The target is 1,4-dihydroxy-2-naphthoyl-CoA hydrolase from Chromatiaceae.

Target sequence: MLPAPFYYPFRLRLHDTDAAGRLFFGHLFRYVQDALEAFMEQIGYPLDALLRDGEMLLPLTHAEADYRRPMRHGDHIRVQVSVVELRRRSFALGYRFLNAADDELATARTVHVLVMHDTQLGEALPDALRVALAQRLI

Starting minibinder: MEKIVKVRQRVERDGAEFLIDFTLTRGEDGILRIVADIALLSVGDSPEADHAAAADPADILFERLNELIEKYAEELFGN

Computed backbone of the complex, before any changes:
Amino acid sequence: MLPAPFYYPFRLRLHDTDAAGRLFFGHLFRYVQDALEAFMEQIGYPLDALLRDGEMLLPLTHAEADYRRPMRHGDHIRVQVSVVELRRRSFALGYRFLNAADDELATARTVHVLVMHDTQLGEALPDALRVALAQRLI
Amino acid sequence: MEKIVKVRQRVERDGAEFLIDFTLTRGEDGILRIVADIALLSVGDSPEADHAAAADPADILFERLNELIEKYAEELFGN
Repeated sequence: MLPAPFYYPFRLRLHDTDAAGRLFFGHLFRYVQDALEAFMEQIGYPLDALLRDGEMLLPLTHAEADYRRPMRHGDHIRVQVSVVELRRRSFALGYRFLNAADDELATARTVHVLVMHDTQLGEALPDALRVALAQRLI
Repeated sequence: MEKIVKVRQRVERDGAEFLIDFTLTRGEDGILRIVADIALLSVGDSPEADHAAAADPADILFERLNELIEKYAEELFGN
């Protein structure tokens, strides 16, 4: 019953690399954000619609990453995104950056908390969002 | 030898203030690990501040992370 793993593919661009053609470490999180947005869209919660409506916000409160092996300009990368923790008012996503040989070049984890715009306070995840996230919980 | 940089920053954005805690670690294996936490400290009395407080702080966090990596590059990656 569980859906197949979610992958966000990208090709590492020149403007994200240093003179040796290696990914600037801080730029990893730009691709994490791209993968997050694609993941949320696939589960039925595109972030642009959430932000435009202004009723429900998902601010990031925690981020971490391990940079294990360099990524280079022109690499074809797949980011495997999974739900790694699901709580009453928050969830955490895990990200595995894989090359064509399925080597794990980097990992990341982000934590997002639901905040309702009108109260600016955390609230429980809506049931529909919780169900969608739970289907990808590992 | 493990190298560790810990930095705490207060960042103001449109009347909202955030506290960011960074830990940057380079282990003996050469792996760089980054841990960052961000929390809302205060919100001014304005619609701009309310919006900033509710907005996703990811851009603030990643911009500041990029600056820290540049600032401490020799300490983290020097021989």

All structures and binding outcomes here are computed predictions, with no measurements behind them.

## Variant 1: D37L and F77I

If D37L and F77I are introduced into the binder, binding is predicted to weaken. On the binder's third strand, L37 still touches target H62 but cannot make the aspartate's hydrogen bond to it. On the helix, I77 keeps contact with target F25. The missing bond is a likely cause, though the swaps are not separated. The starting design remains the template.

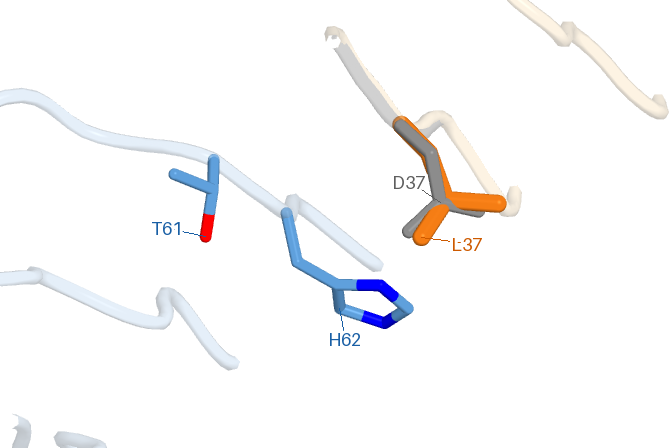
D37L, with the old side chain gray, the new one orange, and target T61 and H62 blue. Throughout, dashed lines are the polar contacts of just the one model drawn; the text goes by what most predictions agree on, which may be fewer bonds.

## Variant 2: A54I

The A54I variant roughly keeps its predicted affinity. This helix alanine only grazes target L57 and H117, whereas isoleucine rests against target L57, P59 and V115. Losses elsewhere, including the hydrogen bond from binder D56 to the target L60 backbone, may offset the added hydrophobic contact. The template stays.

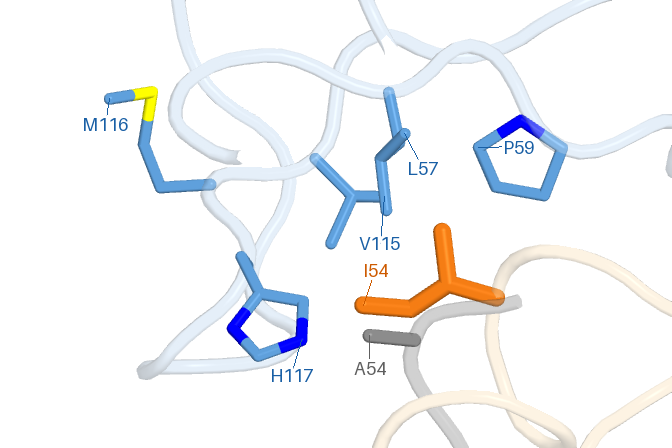
A54I beside target L57, P59, V115 and H117.

## Variant 3: N66E

If we introduce N66E, we expect steady binding. The longer, charged helix residue keeps contact with target G26 and adds a hydrogen bond to target H27 and a salt bridge to target R30. The cost of stripping water from these groups may cancel the benefit. The swap is not kept.

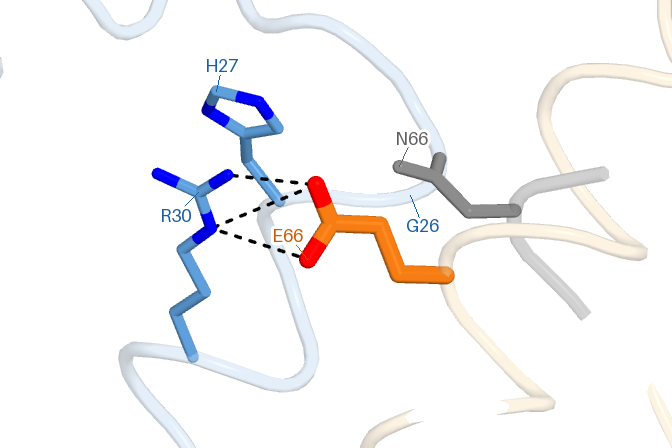
N66E with target G26, H27 and R30.

## Variant 4: I31R and I38Q

With I31R and I38Q on its strand, the modelled binder plausibly binds worse. R31 gives up contact with target D66 and brings a positive charge near target R68. Q38 trades hydrophobic contact with target L60 and T61 for a hydrogen bond to the L60 backbone. Either repulsion or lost packing could be responsible, and neither swap is retained.

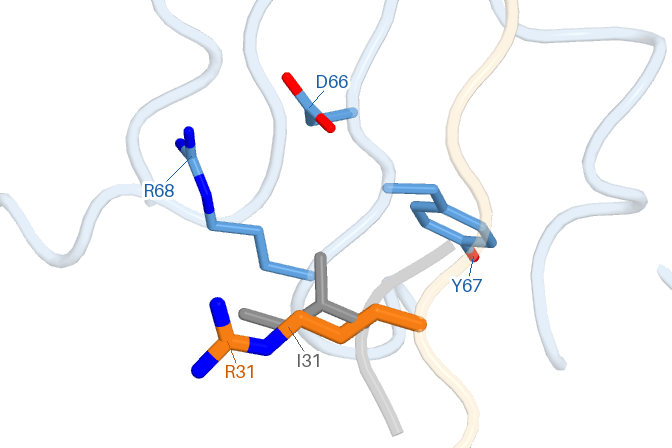
I31R near target D66, Y67 and R68.

## Variant 5: I34R

Our calculations indicate that I34R strongly disfavors complex formation. The strand's backbone bond to target A65 survives, but the side chain leaves target Y67 for F25, L28 and F29. A hydrogen bond to the target F25 backbone probably cannot compensate for placing a charge among such nonpolar neighbors. The template keeps I34.

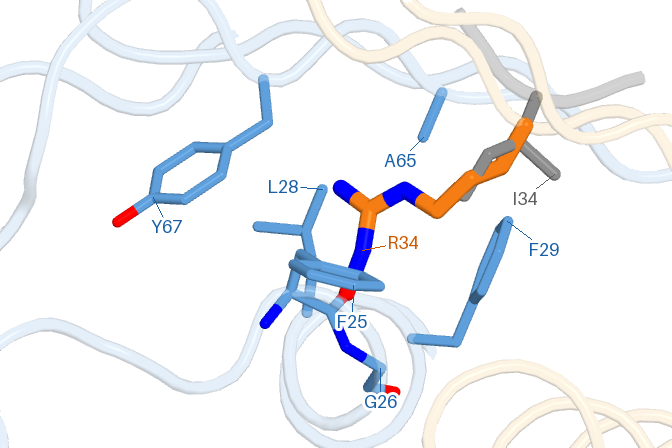
I34R among target F25, L28, F29, A65 and Y67.

## Variant 6: V35E and I38L

Under V35E and I38L, predicted binding is essentially unaffected. Binder V35 hardly reaches the target, and E35 sits near the like charge of target E64. L38 preserves contact with target L60 and T61 and reaches H62 as the binder shifts. Leucine seems an adequate substitute for isoleucine here, but the template stands.

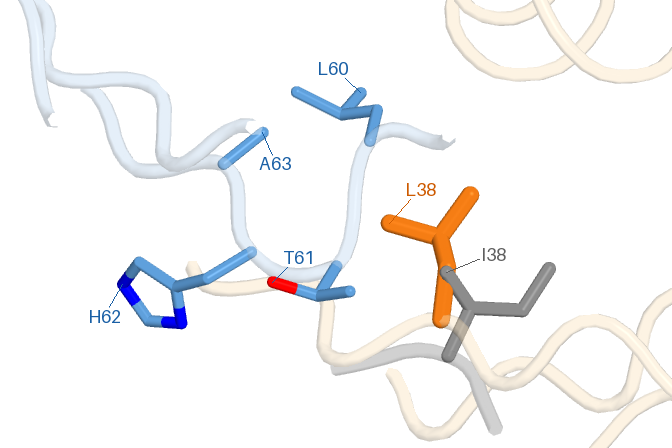
I38L alongside target L60, T61, H62 and A63.

## Variant 7: I38S

If I38S is introduced, binding is expected to weaken. Serine hydrogen-bonds to the target L60 backbone but loses isoleucine's packing against target L60 and T61, and the binder moves. As with glutamine, a polar bond appears to be a poor exchange for nonpolar bulk. I38 stays.

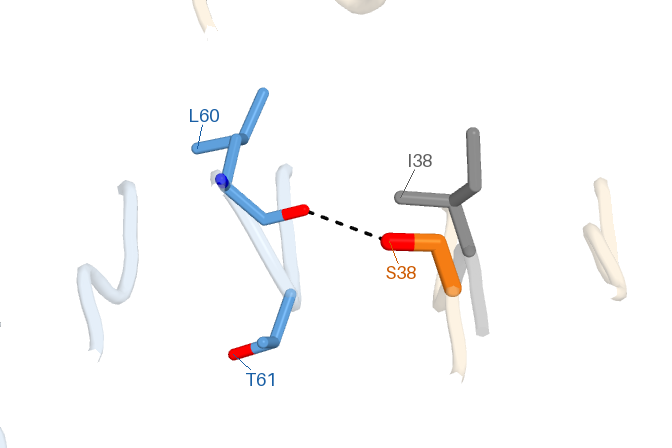
I38S next to target L60 and T61.

## Variant 8: D37Y

The D37Y variant suffers a large loss of predicted affinity. Tyrosine lies against target H62 without forming the aspartate's hydrogen bond. Leucine lacks the same bond in variant 1, which suggests that this histidine prefers a compact polar partner. The template retains D37.

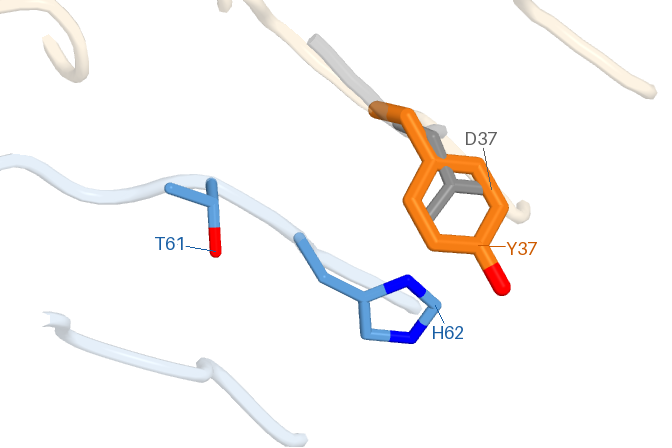
D37Y beside target T61 and H62.

## Variant 9: L32N and A54N

If we introduce L32N and A54N, we see tighter predicted binding. N32 keeps the strand's backbone bond to target Y67 but loses side-chain contact with target F25 and Y67, while N54 has no stable partner. Elsewhere, binder L40, A53 and F62 gain contact with target Q120, H117 and L60, respectively. Contacts at the swapped positions do not explain the gain. Both swaps enter the template.

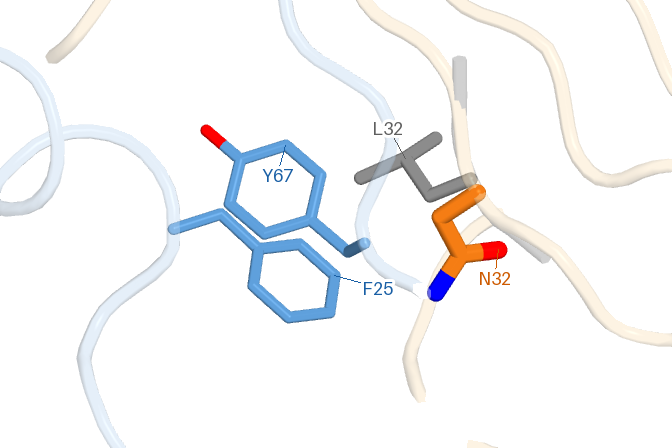
L32N with target F25 and Y67.

## Variant 10: F62V and F77Y

With F62V and F77Y in its helix, the modelled binder plausibly binds about the same. F62 touches target F29, Q33, L60 and A63, whereas V62 meets target G26 and H27 in a shifted pose. Position 77 has no lasting contact before or after. New contacts from binder I38, L40 and V43 may make up for the missing ring at 62. The template is unchanged.

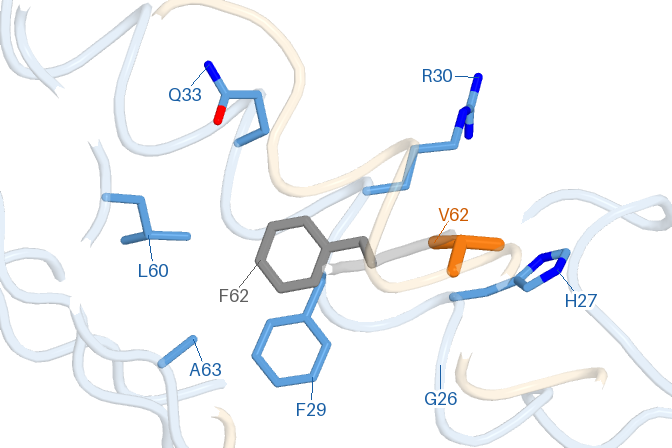
F62V amid target G26, H27, F29, Q33, L60 and A63.

## Variant 11: A53H and F77V

Our calculations indicate that A53H and F77V together are neutral toward complex formation. On the helix, H53 touches target H117 just as alanine does, and position 77 stays disengaged. The unchanged contacts fit the outcome, and neither swap carries forward.

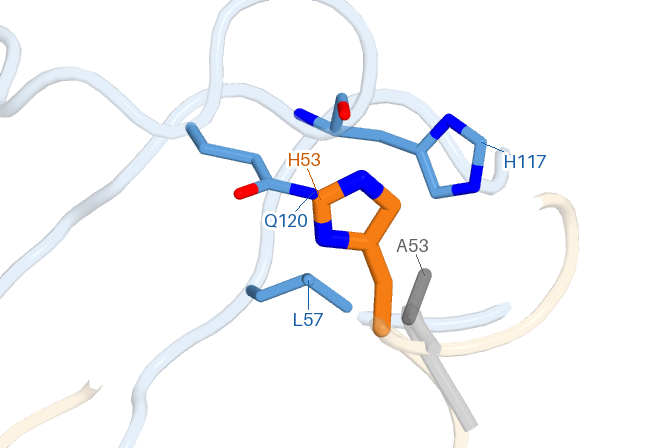
A53H near target L57, H117 and Q120.

## Variant 12: V35Q

Under V35Q, computed binding is about the same. Glutamine reaches from the strand to target E64, which valine only brushes, but binder R33 loses its salt bridge to that same residue. One interaction may simply replace the other. V35 stays.

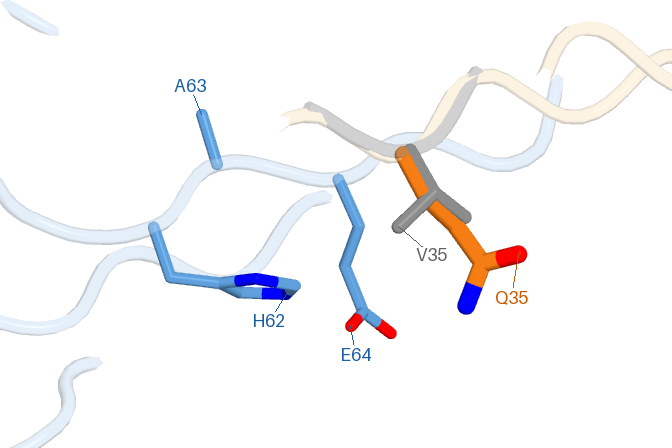
V35Q opposite target H62, A63 and E64.

## Variant 13: I38V and F77L

If I38V and F77L are introduced, predicted binding weakens sharply. The shorter V38 keeps its backbone bond to target T61 but loses side-chain contact with it. Position 77 has no consistent partner in either form, so suspicion falls on I38V, although it is not tested alone. Both swaps are dropped.

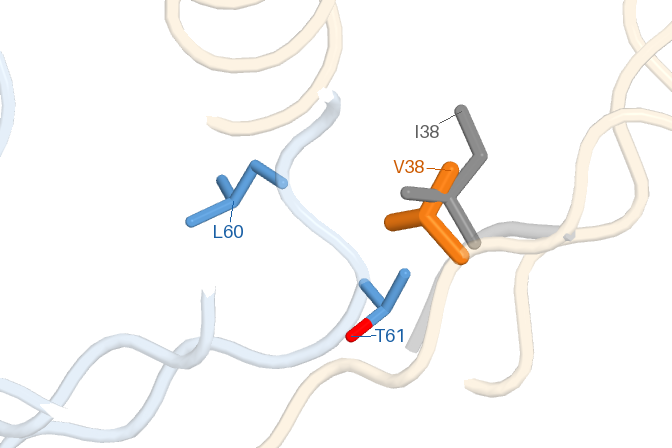
I38V beside target L60 and T61.

## Variant 14: D50K and F62A

The variant with D50K and F62A gains predicted affinity. Where D50 has no stable contact, K50 hydrogen-bonds to the target G54 backbone and lies along target L57 and H117. A62 meets target H27 and R30 in place of the phenylalanine's partners.

The binder resettles, bringing its I38, L40 and V43 against target L60, P59 and L57. A smaller residue at 62 may permit this move, but variant 10 shifts similarly without a gain, so neither swap earns sole credit. This becomes the template.

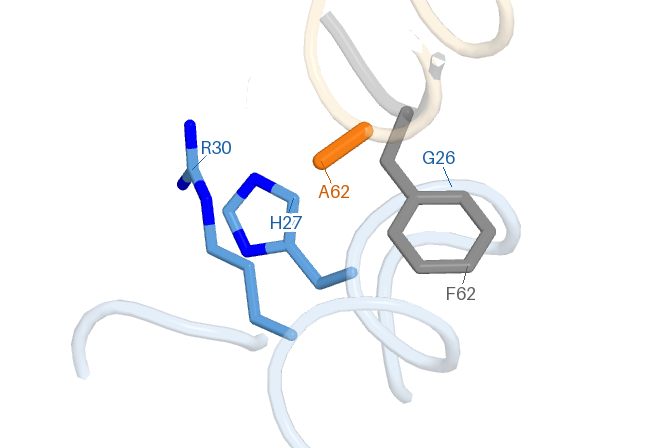
F62A with target G26, H27 and R30, the old binder overlaid on the new pose.

## Variant 15: N32L

If we introduce N32L, we expect tighter binding. The restored leucine regains contact with the rings of target F25 and Y67 while keeping the backbone bond to Y67. This aromatic patch appears to prefer a hydrophobic partner, hinting that variant 9 improves despite L32N. The template takes L32.

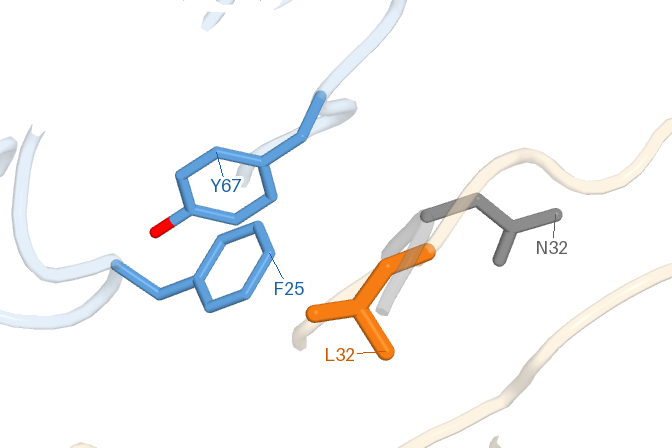
N32L beside target F25 and Y67.

## Variant 16: L41A and L61S

With L41A and L61S in place, the modelled binder plausibly binds worse. Strand position 41 only skims target Q120 either way. On the helix, L61 rests against target F29, which serine scarcely reaches, and binder D59 also loses its salt bridge to target R30. Uncovering the aromatic ring is a likely cost, though the swaps are not separated. The template holds.

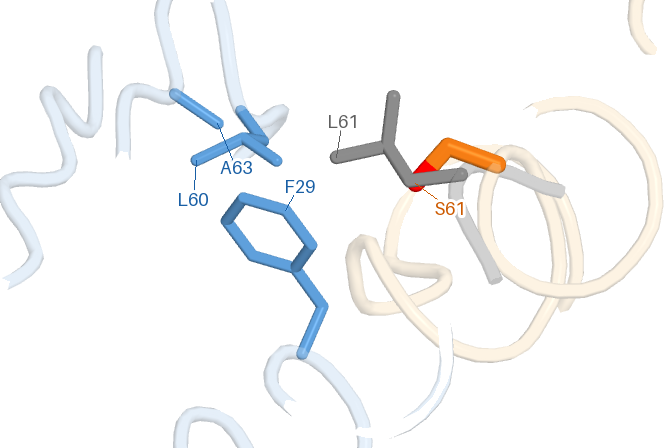
L61S near target F29, L60 and A63.

## Variant 17: L32F and K50A

Our calculations indicate that L32F with K50A is neutral toward complex formation. F32 preserves leucine's contacts with target F25 and Y67. A50 loses the bond to target G54 and most contact with target L57 and H117. Either the lysine contributes little or phenylalanine compensates for it. Neither swap is adopted.

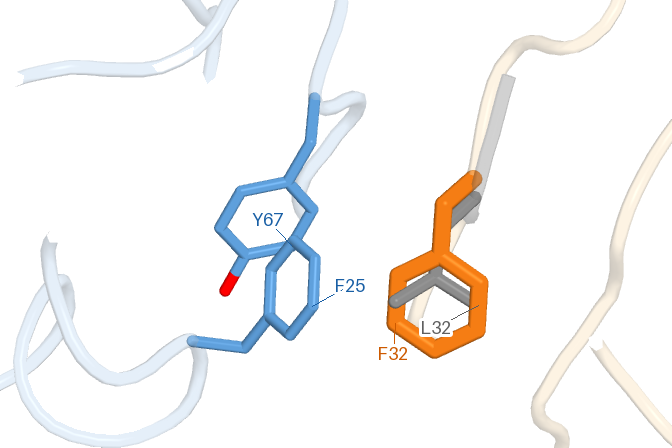
L32F with target F25 and Y67.

## The resulting design

Variant 15 ranks highest, with far better predicted binding than the start and a confidently modelled interface. Its net swaps are D50K, A54N and F62A.

Final sequence: MEKIVKVRQRVERDGAEFLIDFTLTRGEDGILRIVADIALLSVGDSPEAKHAANADPADILAERLNELIEKYAEELFGN

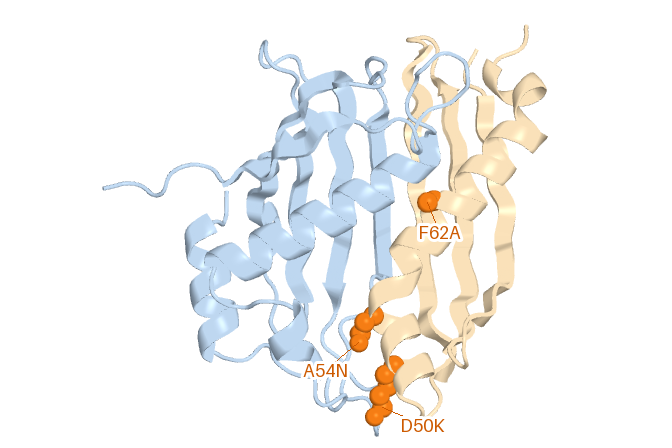
The final complex, with the target pale blue, the binder pale orange, and side chains that differ from the start as orange spheres.

The predictions favor a binder strand whose positions 32, 34, 36 and 38 pair through the backbone with target Y67, A65, A63 and T61. Along it, they favor leucine or possibly phenylalanine at 32, nonpolar isoleucine at 34, and aspartate at 37 to hydrogen-bond with target H62. Position 38 suits isoleucine or leucine, both able to pack against target T61.

On the helix, the favored design covers target F29 and F25 with hydrophobic L61, L65, I69 and F77. It combines a small A62 with K50, a pairing supported only jointly, and its N54 ends up hydrogen-bonded to the target L58 backbone. The larger side chains tried at 35, 53 and 66 bring no predicted gain, nor does isoleucine at 54.

The predictions argue against asparagine at 32, arginine at 34, bulky replacements that break the hydrogen bond at 37, and polar residues at 38. With less certainty, because they are tested only in pairs, valine at 38, serine at 61 and arginine at 31 are also best avoided.